# Designing a minibinder for a gamma-glutamylaminecyclotransferase-like protein

The target is a gamma-glutamylaminecyclotransferase-like protein from Rhipicephalinae.

Target sequence: MRKCARRTSFDFAFVCQRRCLLVPAALAQDTHSVFVYGTLKIGESHHFFLEDPENGRATLLGNAETIDEWPLVVVPSSGIPYLIPAKGEGYRVMGEVYTVDDDMLAKLDEIESVPDRYYREELDVQLLDQPDDSEGPFKAWNYFATHYEEMLQLPYISNFTTN

Starting binder sequence: MSEADRRDLEFAIRMLEHYIPRLERRGPSNPERLRRATELLEEARRAAESGADDEAVERIREAWEEFMAAI

This is the structural model for those sequences.
């Protein structure tokens, strides 16, 4: 099992150097880190989107959890999870981190209906299943609910799954 | 129906309209369930357009269940 830094930054650094040497235009960035906690996770309804090459590139880094506590709720009628930007409330949230290219990041903003349903902001995460955590926490993009006032009374959870 | 519920309903319909053709191209594990998902999506759209909100929510939930089973 490889160290986090190698999985997190390896493909980006390698691709960037090669493309800069061979292509004069700005190299397409394909190592944005995105933390997903909901329907985009493996086994959930929207994961299919990350696997579609027509949307861009996404590479799984691993299971992860947030460093800080956040409210994660599920809207009952839709079954859709929302992370609420109320740091220090709720739990450390379980999810997955992907590296994605610019095309996939733009597509994720579209599917998440930014800025109407969600907005994108970085938060601190840590990969799980690492032999040692010498890499420590890092920042990843994440989608917070834009309109969450009516969600505040919903039960908080730490891990979304539809089983 | 709350504003959040309406946004989620509209989103769920749009996303299934987007995903069904893509799964058809990739080859579903269960083509019959994908066909049922497609039919239920159409019913949900019609119900939503006519203001039958409770029916639209029920139909779209069923459509997503069939779609997930077809993956």
């Amino acid at each position: 099992m490889r160290k986090c830094a190698r999985r997190t930054s390896f493909d980006f650094a390698f691709v960037c150097q090669r493309r800069c040497l061979l292509v004069p235009a700005a190299l397409a960035q394909d190592t944005h880190s995105v933390f997903v906690y909901g329907t985009l996770k493996i086994g959930e309804s929207h994961h299919f989107f990350l696997e579609d090459p027509e949307n861009g590139r996404a590479t799984l880094l691993g299971n992860a959890e947030t460093i800080d506590e956040w409210p994660l709720v599920v809207v009952p009628s839709s079954g859709i999870p929302y992370l609420i930007p109320a740091k220090g409330e709720g739990y450390r949230v379980m999810g997955e981190v992907y590296t994605v290219d610019d095309d996939m990041l733009a597509k994720l903003d579209e599917i998440e209906s930014v800025p109407d349903r969600y907005y994108r902001e970085e938060l601190d995460v840590q990969l799980l299943d690492q032999p040692d955590d010498s890499e420590g926490p890092f920042k990843a993009w994440n989608y917070f609910a834009t309109h969450y006032e009516e969600m505040l009374q919903l039960p908080y959870i730490s891990n979304f799954t539809t089983n | 129906m709350s504003e959040a519920d309406r946004r989620d309903l509209e989103f769920a319909i749009r996303m299934l309209e987007h995903y069904i053709p893509r799964l058809e191209r990739r080859g579903p594990s269960n083509p019959e369930r994908l066909r049922r998902a497609t039919e239920l999506l159409e019913e949900a759209r019609r119900a939503a357009e006519s203001g039958a909100d409770d029916e639209a929510v029920e139909r779209i939930r069923e459509a997503w269940e069939e779609f997930m089973a077809a993956i």

All structures and binding effects described here are computed predictions, not measurements.

1. How does R22Q/F67L, in the binder's first and third helices, compare with the starting design? It ranks lower. Neither design has a reliably predicted position on the target, so contacts cannot explain the difference, and neither mutation can be singled out. The starting design remains the running best.

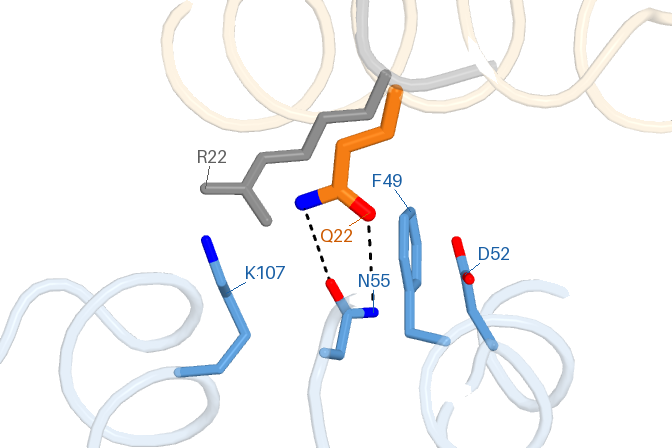
R22Q with the old binder laid onto the new pose, showing the old side chain in gray, the new one in orange and target Phe49, Asp52, Asn55 and Lys107 in blue. Only one of the repeated predictions is pictured each time, with dashes for its possible hydrogen bonds; only those that persist from model to model count as bonds in the text.

2. What does A12L do in the binder's first helix? The variant is expected to be a much stronger binder, and it becomes the running best. With Ala12 the binder had no dependable pose; now it has one, with Leu12 resting against target Ser78 and Ile80. Leucine's longer nonpolar side chain probably reaches a surface that alanine's methyl group cannot.

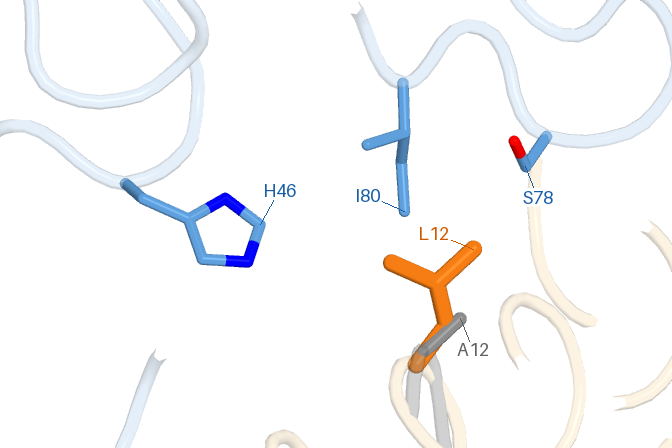
A12L, with target His46, Ser78 and Ile80.

3. How does R7K/L12F fare, with both mutations in the first helix? It ranks far lower. In the running best, binder Arg7 lies against target His147 and binder Leu12 against target Ser78 and Ile80, but the variant cannot be placed with confidence. A rigid ring may fit poorly where leucine sat, or lysine may be a poor substitute for arginine's flat guanidinium group. The paired change cannot separate these possibilities.

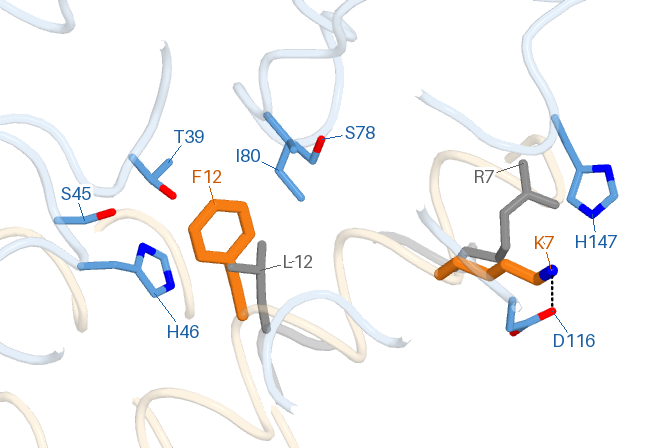
L12F and R7K, with target residues including His46, Ser78, Ile80 and His147.

4. What happens with R7Q alone? This variant is inferior by the score. Binder Gln7 touches target Arg117 in place of His147, and binder Asp5 loses its packing against target Ser77. The shorter, neutral side chain seems to support this end of the helix less well in the present design, so Arg7 stays.

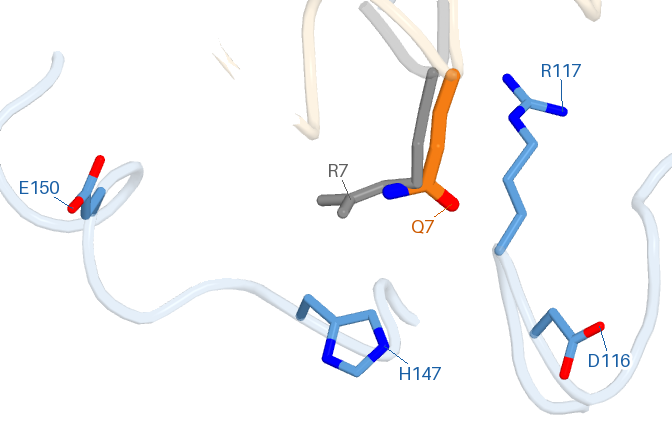
R7Q, with target Asp116, Arg117, His147 and Glu150.

5. Does E3H, near the binder's N-terminus, change the ranking? It ranks about level with the running best and is not kept. Binder Glu3 only grazes target Glu150, whereas His3 packs against it and forms a hydrogen bond involving the backbone. Binder Phe11 also gains contact with target Ile111, and binder Arg14 a hydrogen bond to target Ser113. Added contacts do not necessarily improve a prediction.

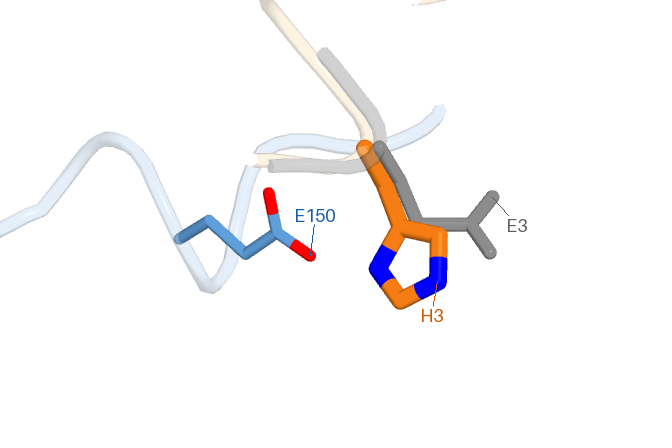
E3H, with target Glu150.

6. What is the effect of A4R, one position along? The prediction is for a much weaker binder. Binder Ala4 sits against target Glu150 and makes a backbone hydrogen bond to it, while with Arg4 the pose becomes uncertain. An arginine near a glutamate might promise a salt bridge, but this spot may be ill suited to a long, charged side chain.

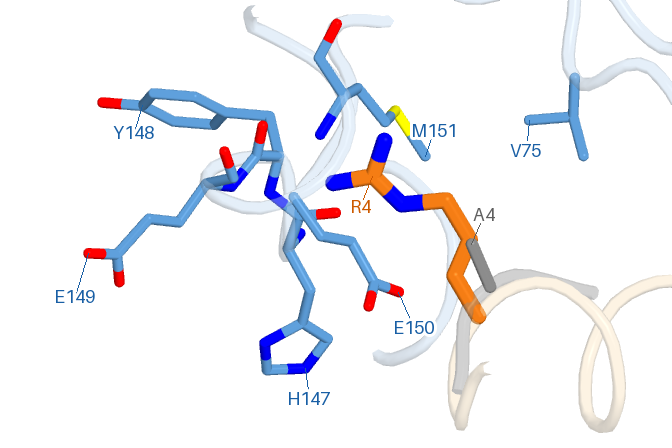
A4R with the variant laid onto the earlier design's pose, showing target residues including Val75, Glu150 and Met151.

7. Where does E3T/D8E, in the first helix, rank? It comes out lower than the running best. Binder Thr3 has no lasting contact with the target. Binder Glu8 retains Asp8's hydrogen bonds to target Ser78 and Tyr82 and its salt bridge with Arg117, but packs against Val75 instead of Ile80.

Elsewhere, binder Arg7 leaves target His147, binder Phe11 leaves target His46, and binder Arg14 comes near the similarly charged target Arg117. New contacts from binder Tyr19 and Arg22 to target His46 and Phe48, respectively, do not compensate. Glutamate's extra length may nudge the helix, though E3T could also contribute.

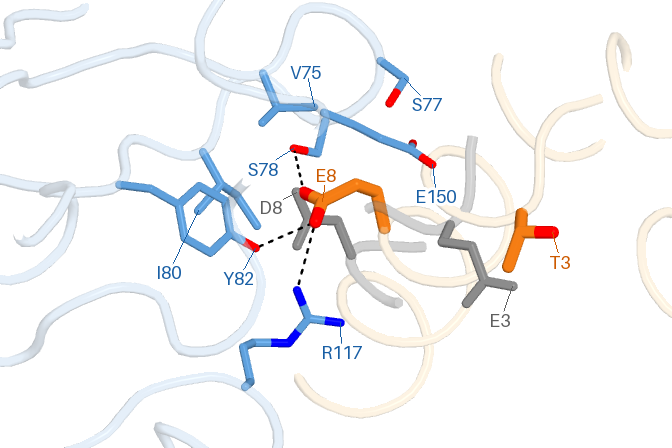
D8E and E3T, with target residues including Ser78, Tyr82, Arg117 and Glu150.

8. How does D5E, which lengthens an acidic side chain in the first helix, compare? It is superior by the score and becomes the running best. Binder Asp5 and Glu5 both hydrogen-bond to target Ser77 and pack against it, so the contacts do not explain the gain. Glutamate generally favors a helix more than aspartate does, which may help.

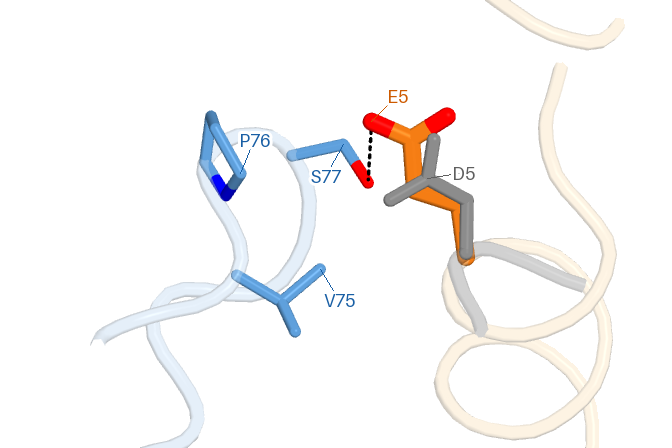
D5E, with target Val75, Pro76 and Ser77.

9. What does F67L do on its own in the third helix? The variant ranks far lower. Binder Phe67 packs against target Phe48, while Leu67 keeps no steady hold on the target, and added packing of binder Ala4 on target Glu150 does not make up for it. Leucine is also hydrophobic, but it apparently lacks the reach or flat face needed to meet that ring.

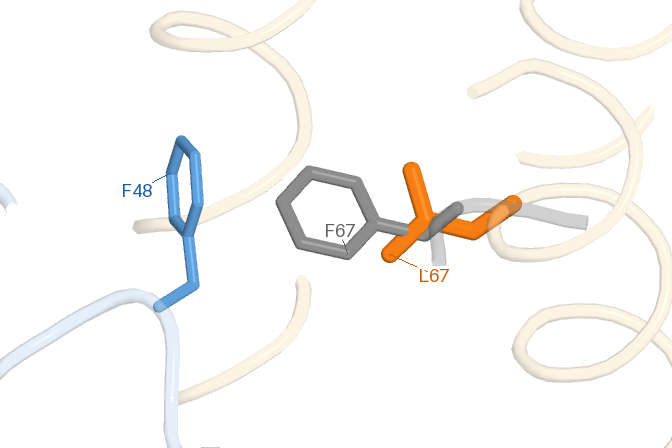
F67L, with target Phe48.

10. How does I71R, at the binder's C-terminus, fare? It is expected to be a stronger binder and takes over as the running best. Binder Arg71 packs on target Phe48, as Ile71 did. In the first helix, binder Phe11 gains contact with target Ile111 and binder Met15 with target His46. Arginine can lie along an aromatic ring while leaving its charge exposed to water, which may suit a chain end and let the binder settle more closely.

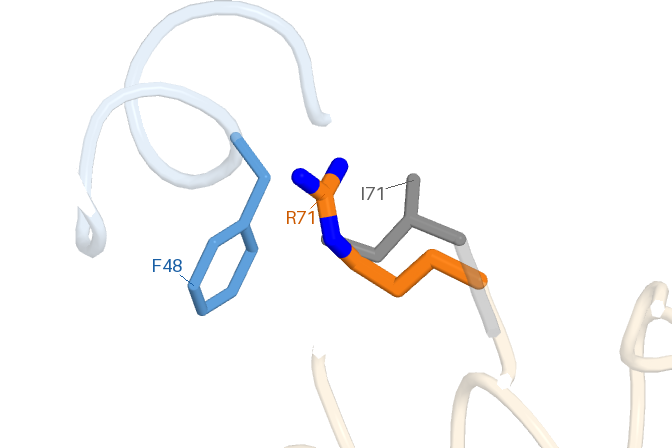
I71R, with target Phe48.

11. What comes of A4I/V57F, which enlarges nonpolar side chains in the first and third helices? It ranks higher, and both mutations enter the running best. Binder Ile4 trades alanine's backbone hydrogen bond to target Glu150 for packing against Val75 and Met151, a natural match for a hydrophobic side chain. Binder Phe57 covers target Ser77 and Ser78, where Val57 only brushed Ser77. Either mutation, or both, could supply the gain.

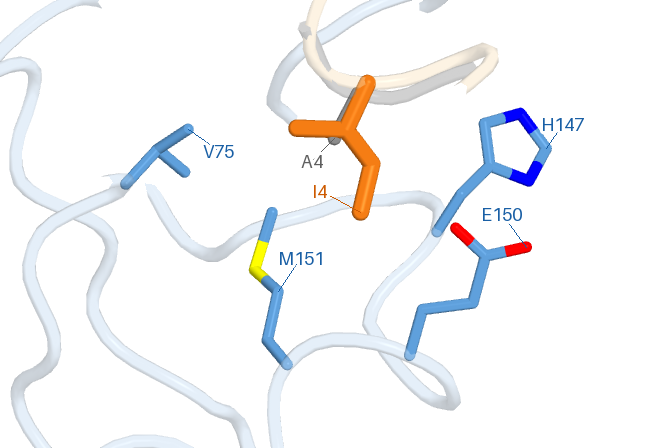
A4I, with target Val75, His147, Glu150 and Met151.

12. What happens when L12A restores the binder's original alanine? The variant is far inferior by the score. Binder Leu12 packs on target Ile80, but Ala12 makes no consistent contact, and binder Ile4's new contact with target Glu150 does not offset the loss. Together with the second variant, this suggests that leucine's reach to Ile80 matters even after other positions have improved.

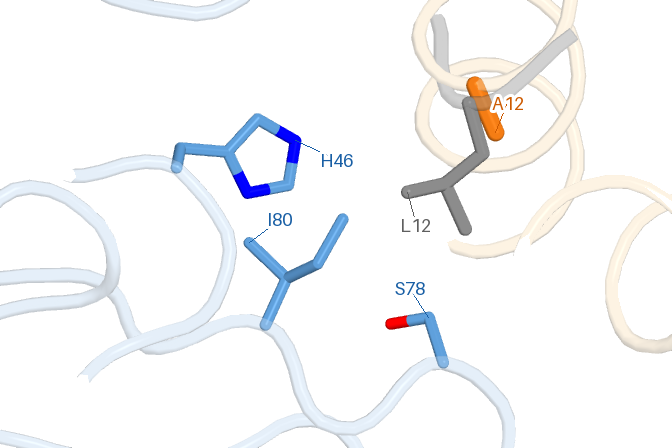
L12A, with target His46, Ser78 and Ile80.

13. How does L12Q/R71Y, in the first helix and at the C-terminus, compare? It is expected to be a weaker binder. Binder Gln12 still touches target Ile80 and adds a hydrogen bond to the backbone of Ser78, while binder Tyr71 stays against target Phe48. Binder Arg26, however, loses its salt bridge with target Glu54. Burying a polar amide beside isoleucine may be costly, but the replacement of Arg71 could equally be responsible.

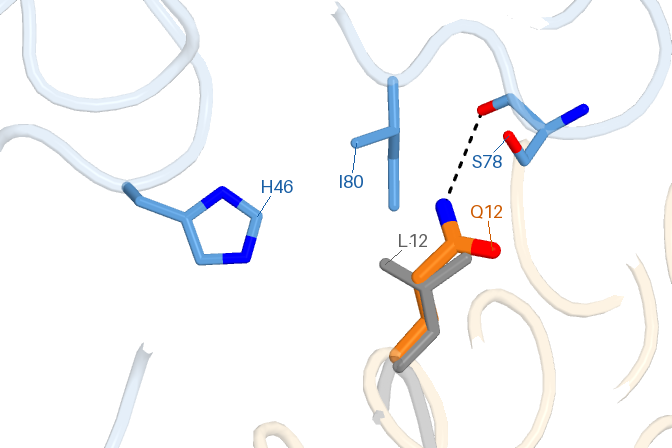
L12Q, with target His46, Ser78 and Ile80.

14. What does D8F, an aromatic ring in place of an acid, do in the first helix? It ranks far lower. Binder Asp8's hydrogen bonds to target Ser78 and Tyr82 disappear, along with its salt bridge to Arg117. The pose shifts, and Phe8 lies against target His46, Ile80, Ile111 and Arg117.

Binder Ile4 moves from target Val75 and Met151 to Asp116 and Arg117, and binder Glu5 switches its hydrogen bond from target Ser77 to Ser78. The aspartate's polar network appears to fix the helix in place in a way that nonpolar packing cannot.

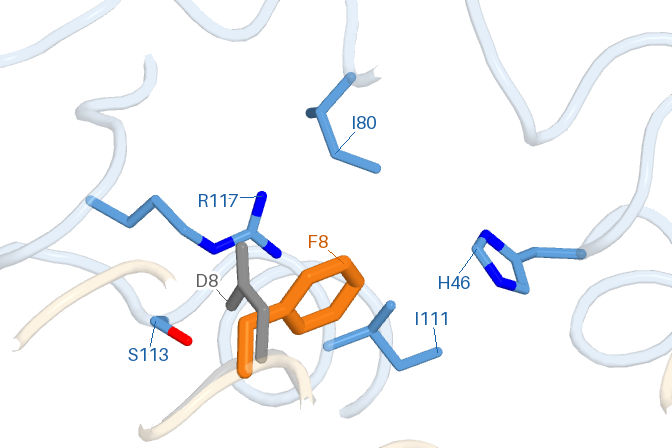
D8F with the old binder laid onto the new pose, showing target His46, Ile80, Ile111, Ser113 and Arg117.

15. And how does D8H, a polar ring at the same position, fare? The variant is predicted to be a much weaker binder, and its placement on the target is unreliable. Histidine can form hydrogen bonds, but it is bulkier than binder Asp8 and has no negative charge to pair with target Arg117. Polarity alone seems insufficient here.

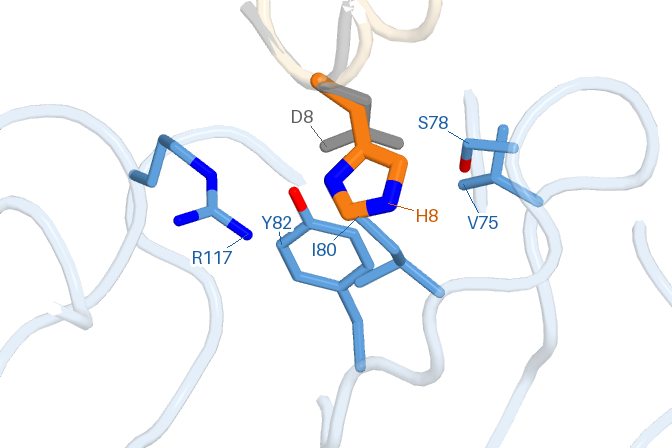
D8H with the variant laid onto the earlier design's pose, showing target Val75, Ser78, Ile80, Tyr82 and Arg117.

16. Where does F57L, in the third helix, rank? It falls lower than the running best. Binder Phe57 spans target Ser77 and Ser78, whereas Leu57 reaches only Ser78. Binder Arg61 gains packing on both serines and a hydrogen bond to the backbone of target Pro76, without making up the difference. The broad ring probably covers this loop better, although this comparison does not reveal Ile4's share of the earlier gain.

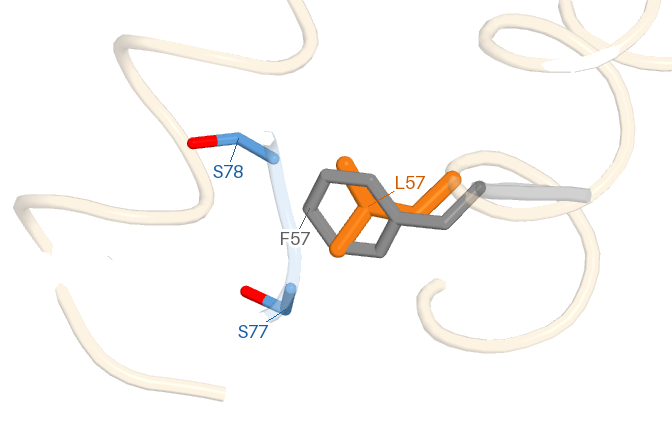
F57L, with target Ser77 and Ser78.

17. What is the result of F11L/Y19R, which replaces aromatic residues along the first helix? By the score, it is far inferior. Binder Leu11 keeps contact with target Ile111 and Arg117 but loses His46 and Ile80. Binder Arg19 stays on target Phe48 but gives up tyrosine's packing on Phe49 and hydrogen bond to Asn55.

Binder Arg22 also loses its packing on target Glu54 and its hydrogen bond to Asn55, and binder Ile4 slides from target Val75 to Tyr82. The rings likely help seat the helix, though their separate contributions are unknown.

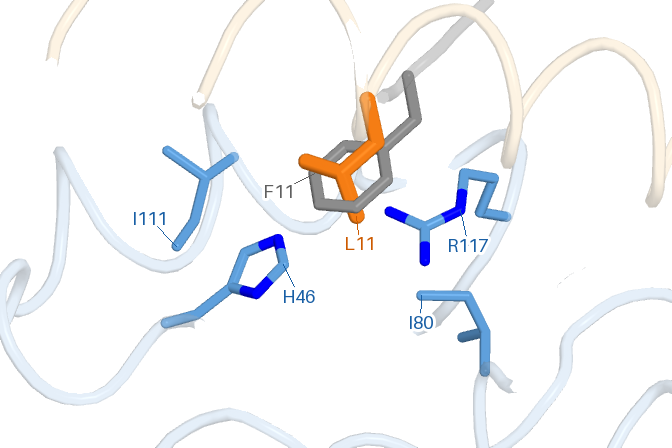
F11L, with target His46, Ile80, Ile111 and Arg117.

18. How does R7Q fare in the present running best? This time the ranking is essentially unchanged, and Arg7 is retained. Binder Gln7 still touches target Arg117 but lacks arginine's salt bridge with Asp116 and packing on His147, while binder Ile4 moves from target Val75 to Tyr82. The same mutation ranked lower in the fourth variant, so the mutations adopted since may have made the interface less dependent on Arg7.

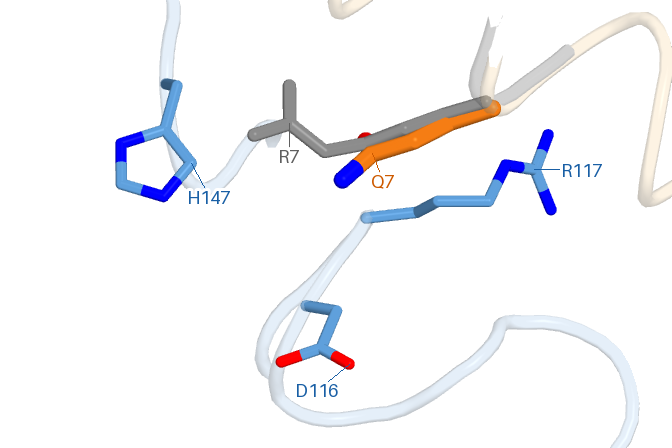
R7Q, with target Asp116, Arg117 and His147.

19. What does E5R/F11W, a charge reversal and a larger ring in the first helix, do? It ranks lower. Binder Arg5 remains against target Ser77 but loses glutamate's hydrogen bond. Binder Trp11 keeps packing on target His46, Ile80 and Arg117, and exchanges packing on Ile111 for a hydrogen bond to its backbone.

Binder Met15 loses contact with target His46, while binder Met1 gains packing and a backbone hydrogen bond with target Glu150. The missing bond to Ser77, crowding by the larger ring, or both may account for the decline.

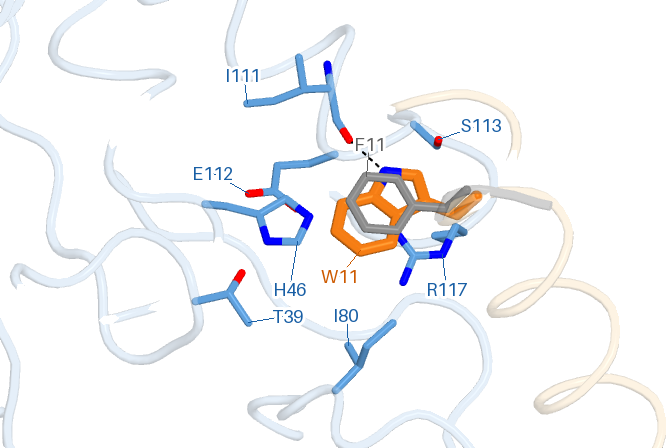
F11W, with target residues including His46, Ile80, Ile111 and Arg117.

The best design overall is the eleventh variant, which carries A4I/D5E/A12L/V57F/I71R relative to the start. It ranks far higher than the starting design, and its interface is predicted with confidence.

Final binder sequence: MSEIERRDLEFLIRMLEHYIPRLERRGPSNPERLRRATELLEEARRAAESGADDEAFERIREAWEEFMAAR

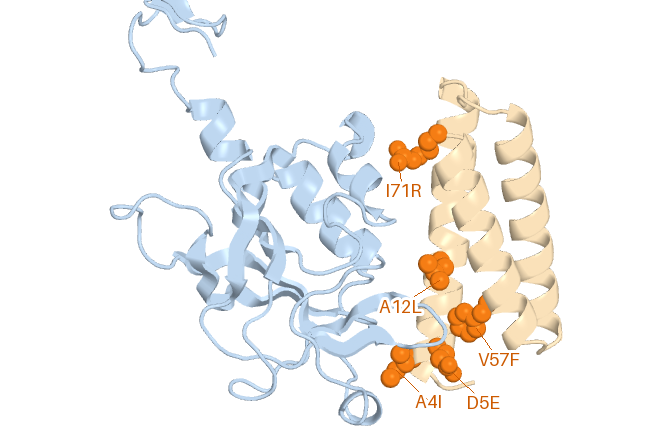
The whole final complex, with the target in pale blue, the binder in pale orange and the side chains that differ from the start as orange spheres.

For this target, the predictions favor a first helix anchored by a small acid and a leucine. Binder Asp8 hydrogen-bonds to target Ser78 and Tyr82 and pairs with Arg117, and binder Leu12 packs on target Ile80. They disfavor phenylalanine or histidine at position 8 and alanine at position 12. Near the binder's N-terminus, they prefer glutamate to aspartate at position 5, beside target Ser77. Nonpolar Ile4 fits against target Val75 and Met151, whereas arginine is disfavored at that position. Binder Arg7 appears replaceable by glutamine in the final design, and position 3 shows no benefit from added contacts.

Farther along, the favored design keeps binder Phe11 and Met15 against the target's His46 and Ile111, and binder Tyr19 against target Phe48, Phe49 and Asn55. Binder Arg22 and Arg26 form salt bridges with target Asp52 and Glu54. Support for these choices is less direct, since these residues change only in paired mutations or not at all.

At the binder's other end, the predictions favor phenylalanine over leucine both at position 57, on the target's Ser77–Ser78 loop, and at position 67, against target Phe48. Binder Trp64, Met68 and Arg71 also surround Phe48, with arginine preferred to isoleucine at the chain end. Throughout, they favor side chains whose size and chemistry match the local surface, and give little reason to trade those for an extra hydrogen bond elsewhere.